Designing an antibody against a DUF3060 protein

The target is the DUF3060 domain-containing protein from Streptomyces tanashiensis.

Target sequence: MAVDASRLTHTCAAADSVKVTAESAKVTLLGACASVVVEGLNNRLWVTATKVLEFTLFSEDNVAFCRSFPDDVTVMGLRNLPIACRER

Starting antibody Fv, numbered sequentially along each chain: VH: QVQLVQSGAEVKKPGSSVKVSCKASGGSFSLRLISWVRQAPGQGLEYLGWIYYHSLEAKYNEKFKGRVTITADKSTSTAYMELSSLRSEDTAVYYCARYDLPSGRTGDYREYWGQGTMVTVSS VL: DVVMTQSPLSLPVTLGQPASISCRSSQSLLRSDGENELYWFQQRPGQSPRRLIYKGSNLASGVPDRFSGSGSGTDFTLKISRVEAEDVGVYYCMQLLQAPLTFGQGTKLEIK

Folding the sequences together gives this model.
Amino acid sequence: MAVDASRLTHTCAAADSVKVTAESAKVTLLGACASVVVEGLNNRLWVTATKVLEFTLFSEDNVAFCRSFPDDVTVMGLRNLPIACRER
Amino acid sequence: QVQLVQSGAEVKKPGSSVKVSCKASGGSFSLRLISWVRQAPGQGLEYLGWIYYHSLEAKYNEKFKGRVTITADKSTSTAYMELSSLRSEDTAVYYCARYDLPSGRTGDYREYWGQGTMVTVSS
Amino acid sequence: DVVMTQSPLSLPVTLGQPASISCRSSQSLLRSDGENELYWFQQRPGQSPRRLIYKGSNLASGVPDRFSGSGSGTDFTLKISRVEAEDVGVYYCMQLLQAPLTFGQGTKLEIK
């Protein structure tokens, strides 16, 4: 991901795997993704649906807002925050 | 032409501290992490912890909690690992490793290792 | 902590013959997208470690294709199809799934 990419909208097909490596991007994911993997810095994601949501060991200061619960959520790295991504 | 150059070997007494430096140079990828790994004579590899280069925030292996401090100085591209309250079992070669990520979306991260620093703890 | 257990710990091999090293983790390293956070390293005598395999089965740049990784979940294997003299050293598996990052005990490969 380019540092200057400020906004991206992508519509997932069911087999789509998305990896976010940008810095300070706003990413909107429509449809249902197979996976969403965040490795970048200070990104904001709006995720309609995904089977997997993952913040990798290399990710820092990212926030993801989920419209529906992923099957699996993994949070690594520093200060990554999944909002409405898990049942309590 | 990436290089990681560590400070020289040290001999320390039990109860003292050691601070090992690791200077990074070169590379076309974004430096994301610097980690510290040690290897006692005839033994395996063990992580001490790492520092996130962007935020300068460190994470530590719980085994070393309270004894290890990892820092970095961006102006000199140098990371430091300080181990306090040294014991004879801390005798080891200490390595730094750096993890660089590509600026694009594809490809593997790049991993580079320092030459190692022998730290001997004896009375 | 994720415990990584290697077998065998010592592996004498005749030049030109295959070698196989096993690694087992105390919990699954498989992510739902099918990737495993399992890595193999080689340490030749007197040298720093070198990464051979990343994410279970992918060959790192500059590594000969006689090395291969396989397995998934908790059980992983590093294979050398034909051992050469330069392959002498200690081989480690490592997990990158969660902190602290942990290595297996190492497998010393030596020529008979």

All structures and binding effects here are predictions, not measurements, and may be mistaken.

Trial 1. Problem: If the starting design, our first baseline, carried heavy-chain R32S and H54Y, would it bind more strongly? Solution: No, binding is predicted to weaken. Heavy-chain R32 hydrogen-bonds to the backbone of target E39 and F58, while the short serine makes no lasting contact. Heavy-chain Y54 keeps the contact with target L41 and adds E60, so the lost arginine is the likelier cause.

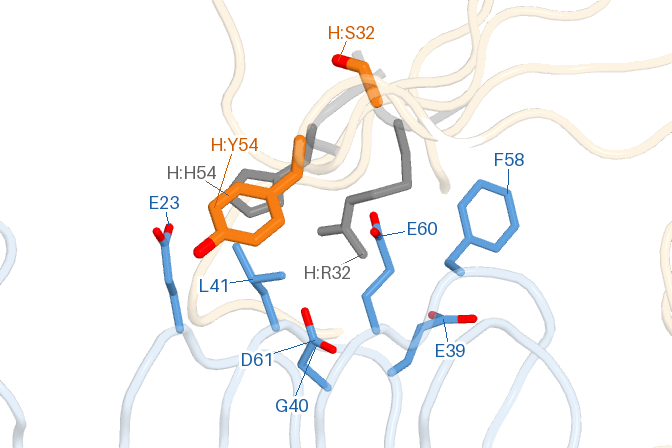
Heavy-chain R32S and H54Y near target E39, L41 and F58, with old side chains gray, new ones orange and target residues blue. Throughout, dashed lines are the polar contacts of just the one model drawn; the discussion ignores those that don't recur across predictions.

Trial 2. Problem: Do heavy-chain Y99V and R105I help or hurt? Solution: They are predicted to hurt. Valine still meets target F58 but probably covers its ring less well than tyrosine. Isoleucine gives up only a glancing touch on target T21, although the two effects cannot be separated.

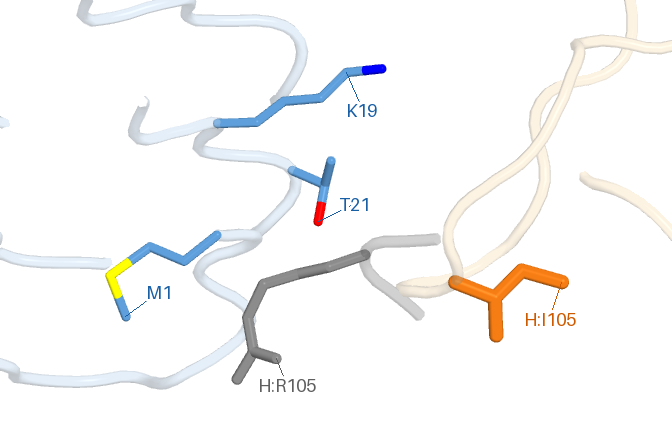
Heavy-chain R105I near target K19 and T21.

Trial 3. Problem: Predict the consequence of heavy-chain L33W, Y52K, S103I and R105M for target engagement. Solution: Probably much weaker engagement. The variant cannot be placed reliably, so its contacts are unknown. In the baseline, heavy-chain L33 rests on target F58 and heavy-chain Y52 hydrogen-bonds to the backbone of target L57; added bulk and charge could disrupt both.

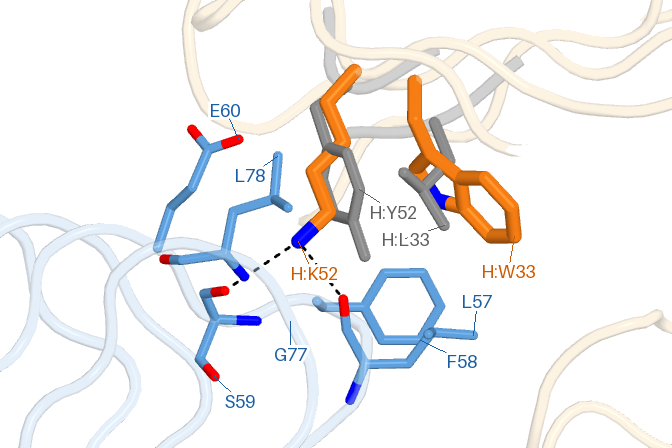
Heavy-chain Y52K and L33W near target L57, F58 and E60.

Trial 4. Problem: Does a variant with heavy-chain Y52F and R105P plus light-chain D33N and L96E outperform the baseline at binding? Solution: No, it is predicted to underperform. Phenylalanine still lies against target E60 and L78 but lacks the hydroxyl that bonds to L57. The pose shifts, and the new proline, asparagine and glutamate meet target A2, V52 and L57 respectively, apparently without compensating.

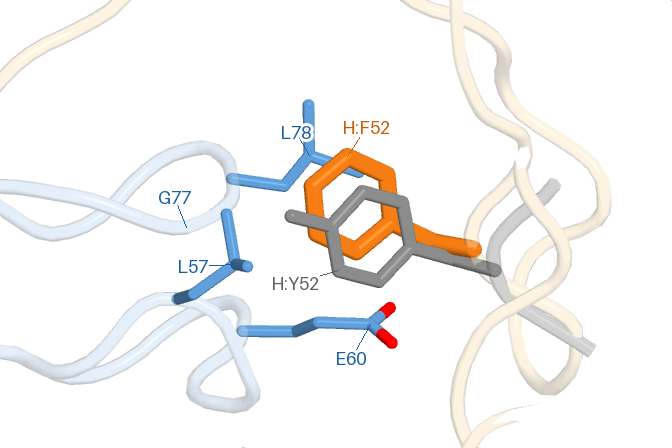
Heavy-chain Y52F near target L57, E60, G77 and L78.

Trial 5. Problem: Would heavy-chain Y52F, E57I, G104T and R105P strengthen binding? Solution: No, it is expected to weaken instead. The hydrogen bond to target L57 disappears again. Isoleucine preserves the packing of heavy-chain E57 against target L78 but not its salt bridge to R79, suggesting that nonpolar contact alone is insufficient here.

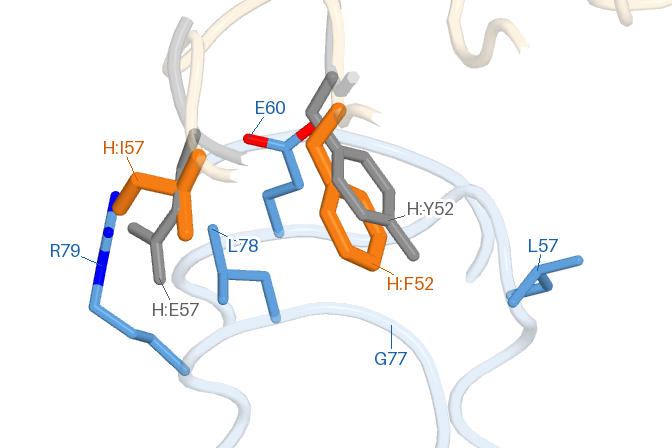
Heavy-chain Y52F and E57I near target L57, L78 and R79.

Trial 6. Problem: Do heavy-chain R32Q, S55T and R105K with light-chain L97F help or hurt? Solution: They hurt predicted binding. Glutamine, though polar, fails to keep the arginine's bonds to the backbone of target E39 and F58. That loss plausibly outweighs the closer fit of heavy-chain T55 against target L78 and R79.

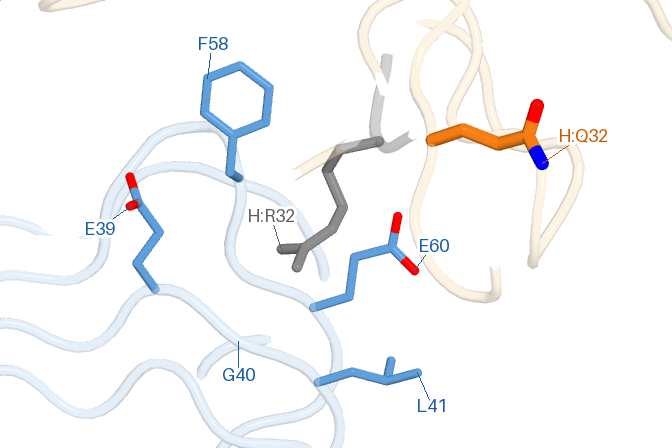
Heavy-chain R32Q near target E39, F58 and E60.

Trial 7. Problem: Predict how light-chain L96I and Q98V affect target engagement. Solution: Probably no change, and the baseline stays. Isoleucine grazes target L57 just as leucine does. Valine loosens the glutamine's contact with target M76, which suggests that this contact contributes little.

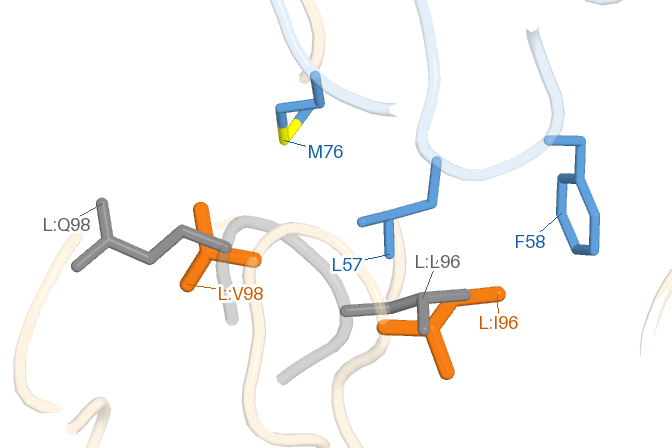
Light-chain L96I and Q98V near target L57, F58 and M76.

Trial 8. Problem: Does a variant with heavy-chain S28T and light-chain D33N, L96M and L97M outperform the baseline? Solution: Yes, it is predicted to bind better and becomes the baseline. Light-chain N33 settles against target V52 and hydrogen-bonds to E54, an acid that should suit a neutral amide better than aspartate. Flexible light-chain M96 fits more closely against target L57, while the other two mutations make little or no contact. Credit remains shared, particularly since D33N also appears in trial 4.

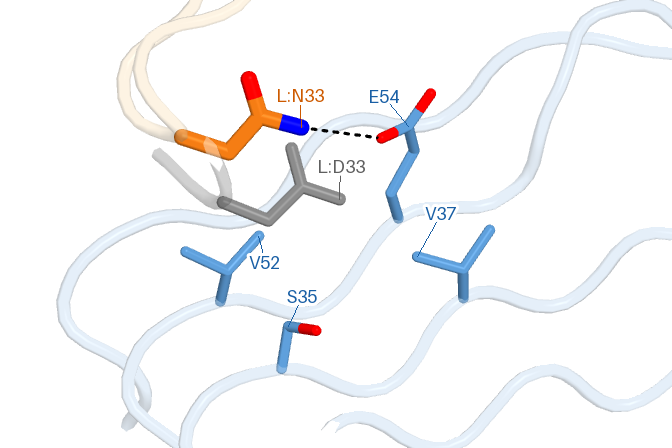
Light-chain D33N near target V37, V52 and E54.

Trial 9. Problem: If the binder carried heavy-chain Y109K and light-chain R31L, would binding get stronger? Solution: Yes, it is predicted to strengthen, and both mutations join the baseline. Lysine keeps the tyrosine's contact with target F58 and adds a salt bridge to E39, despite approaching the positive K19. Leucine nestles against target E54 and T56, where the baseline's arginine only skims the surface. Either could help, as could new bonds from heavy-chain S30, R32 and G104 to target E23, E60 and D4 respectively.

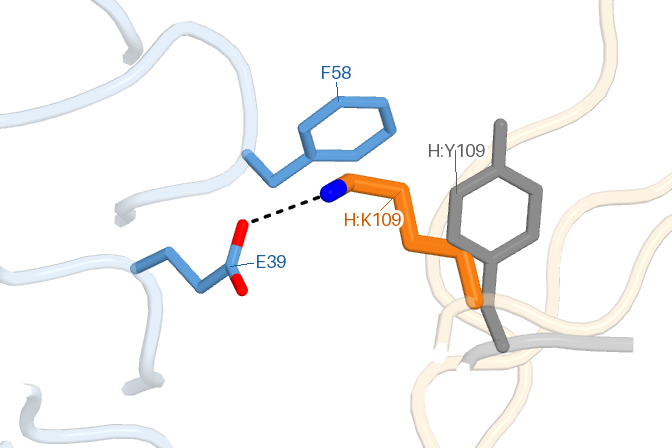
Heavy-chain Y109K near target E39 and F58, with the old binder laid onto the new pose.

Trial 10. Problem: Do heavy-chain R32Y and Y52I help or hurt? Solution: They are predicted to hurt badly. Tyrosine loses the arginine's bonds to the backbone of target E39 and F58, along with its salt bridge to E60. Isoleucine touches target F58 and E60 but cannot supply the hydrogen bond to L57, so two likely anchors go together.

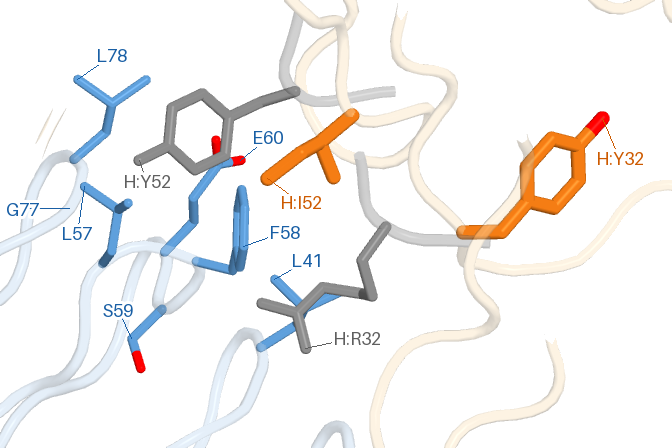
Heavy-chain R32Y and Y52I near target L57, F58 and E60.

Trial 11. Problem: Predict the consequence of heavy-chain R32Y, Y52R and Y99S with light-chain N33D. Solution: Probably weaker engagement. Heavy-chain R52 keeps the bond to target L57 and pairs with E60, while light-chain D33 pairs with target K19. However, heavy-chain Y32 and S99 both let go of target F58, and the new salt bridges seem unable to cover the loss.

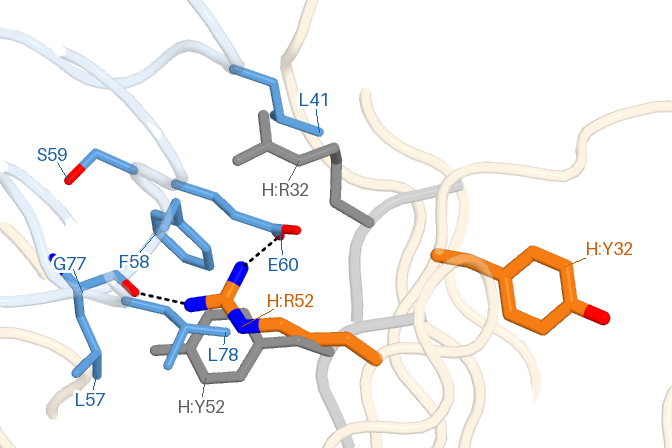
Heavy-chain Y52R and R32Y near target L57, F58 and E60.

Trial 12. Problem: Does a variant with heavy-chain R32L, L33I and L101I plus light-chain L101H outperform the baseline? Solution: No, its predicted binding falls far short. Leucine cannot reproduce the arginine's polar bonds, and heavy-chain I101, branched nearer its backbone, only brushes target E39 and F58. Heavy-chain I33 still meets target F58, while light-chain H101 loses a faint contact with target L57.

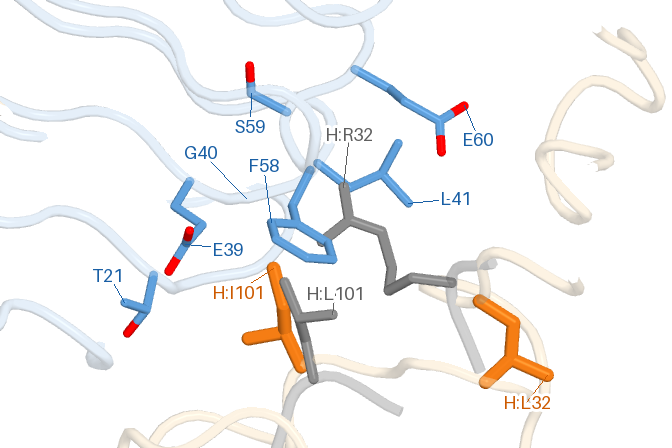
Heavy-chain R32L and L101I near target E39, F58 and E60.

Trial 13. Problem: Would heavy-chain G104P and light-chain M97E make binding stronger? Solution: No, it is predicted to weaken sharply. Proline, rigid and without an amide hydrogen, loses the glycine's backbone bond to target D4. Glutamate places a negative charge beside target E54, so repulsion may add to the cost.

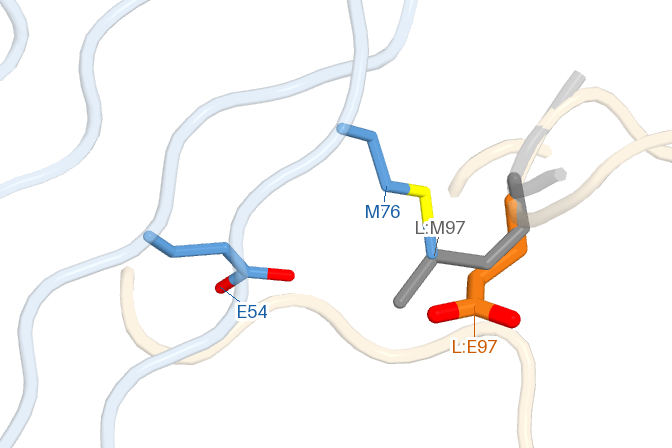
Light-chain M97E near target E54 and M76.

Trial 14. Problem: Do heavy-chain Y52F and G104T help or hurt? Solution: They are expected to hurt. Phenylalanine retains the packing against target E60 and L78 without the bond to L57, and threonine loses the backbone bond to target D4. A new hydrogen bond from heavy-chain S55 to target E60 apparently does not make up for them.

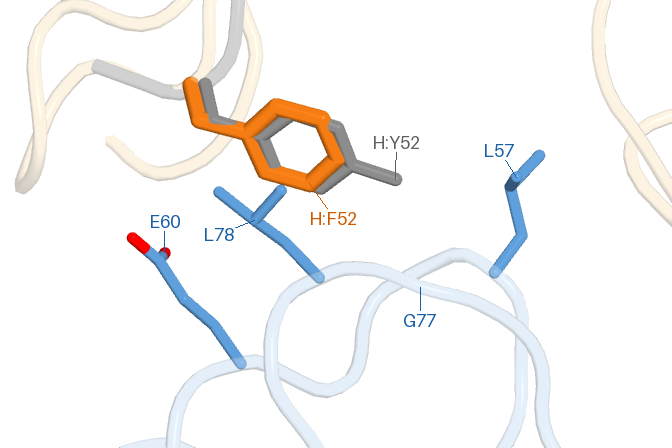
Heavy-chain Y52F near target L57, E60 and L78.

Trial 15. Problem: Predict how heavy-chain Y52I, H54I and S103R with light-chain E35L affect engagement. Solution: Probably far weaker engagement. No trustworthy pose emerges, so only the old contacts offer clues. Nonpolar replacements could sustain neither the bond from heavy-chain Y52 to target L57 nor the salt bridge from light-chain E35 to target K19.

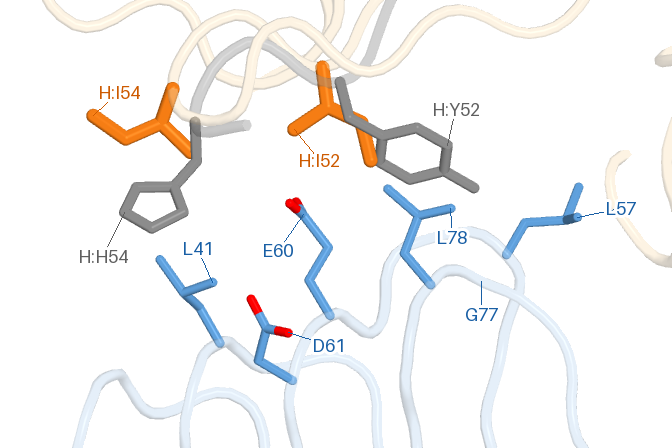
Heavy-chain Y52I and H54I near target L41, L57 and E60, with the variant laid onto the baseline's pose.

Trial 16. Problem: Does the light-chain L31F and L101M variant outperform the baseline? Solution: No, it is predicted to underperform by a wide margin. Phenylalanine keeps the contacts with target E54 and T56 and adds M76, while methionine sits more firmly against target L57. These contacts do not explain the drop.

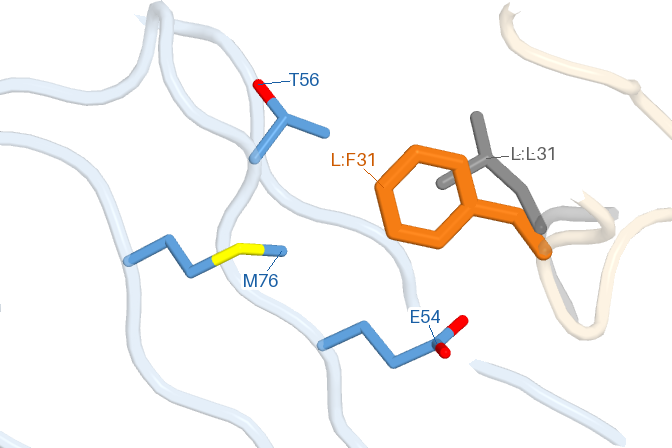
Light-chain L31F near target E54, T56 and M76.

Trial 17. Problem: If the binder carried heavy-chain Y52Q and K59R with light-chain S32D and L101D, would binding get stronger? Solution: No, it is predicted to become much weaker. The variant's placement is too uncertain to read contacts from. Light-chain S32 hydrogen-bonds to target E54 in the baseline, so aspartate there may be repelled. The other aspartate could bring charge near nonpolar target L57, and the ring of heavy-chain Y52 is gone too.

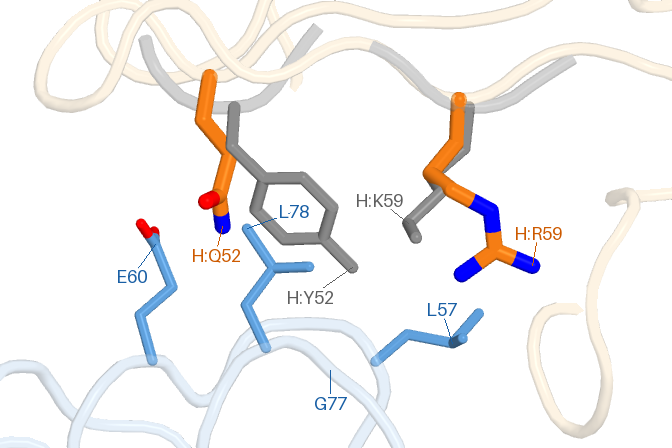
Heavy-chain Y52Q and K59R near target L57, E60 and L78, with the variant laid onto the baseline's pose.

The best design comes from trial 9 and is predicted to bind far better than the start. It carries heavy-chain S28T and Y109K with light-chain R31L, D33N, L96M and L97M.

Final design: VH: QVQLVQSGAEVKKPGSSVKVSCKASGGTFSLRLISWVRQAPGQGLEYLGWIYYHSLEAKYNEKFKGRVTITADKSTSTAYMELSSLRSEDTAVYYCARYDLPSGRTGDKREYWGQGTMVTVSS VL: DVVMTQSPLSLPVTLGQPASISCRSSQSLLLSNGENELYWFQQRPGQSPRRLIYKGSNLASGVPDRFSGSGSGTDFTLKISRVEAEDVGVYYCMQMMQAPLTFGQGTKLEIK

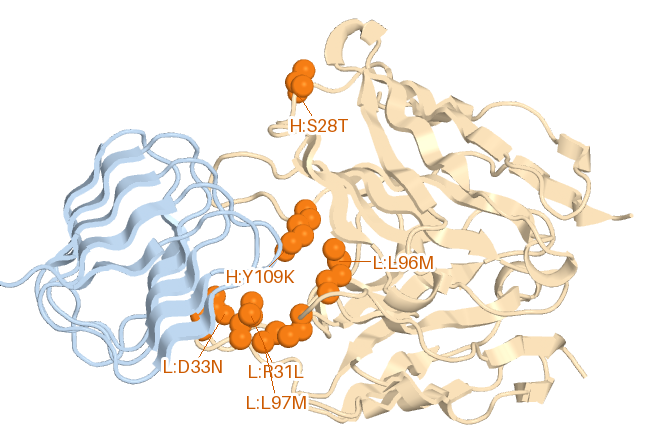
The final complex, with the target pale blue, the binder pale orange and side chains that differ from the start as orange spheres.

The predictions favor a binder that surrounds target L57 and F58 with aromatic and aliphatic side chains: heavy-chain L33, W50, Y99 and L101, and light-chain M96. They also favor hydrogen bonds to that loop's backbone, from arginine at heavy-chain 32 and tyrosine at heavy-chain 52. Every variant replacing either fares worse, although no mutation is tested alone.

Around this core, the favored design matches charges, pairing heavy-chain K109 with target E39, heavy-chain E57 with target R79, and light-chain E35 with target K19. It keeps glycine at heavy-chain 104 for the backbone bond to target D4, and meets the target's strands with neutral light-chain L31, S32 and N33.

The predictions argue against adding acids near target E54, trading polar anchors for nonpolar packing, or replacing light-chain L101, whose substitutions all occur in much poorer variants. Extra contact alone does not reliably improve predicted binding.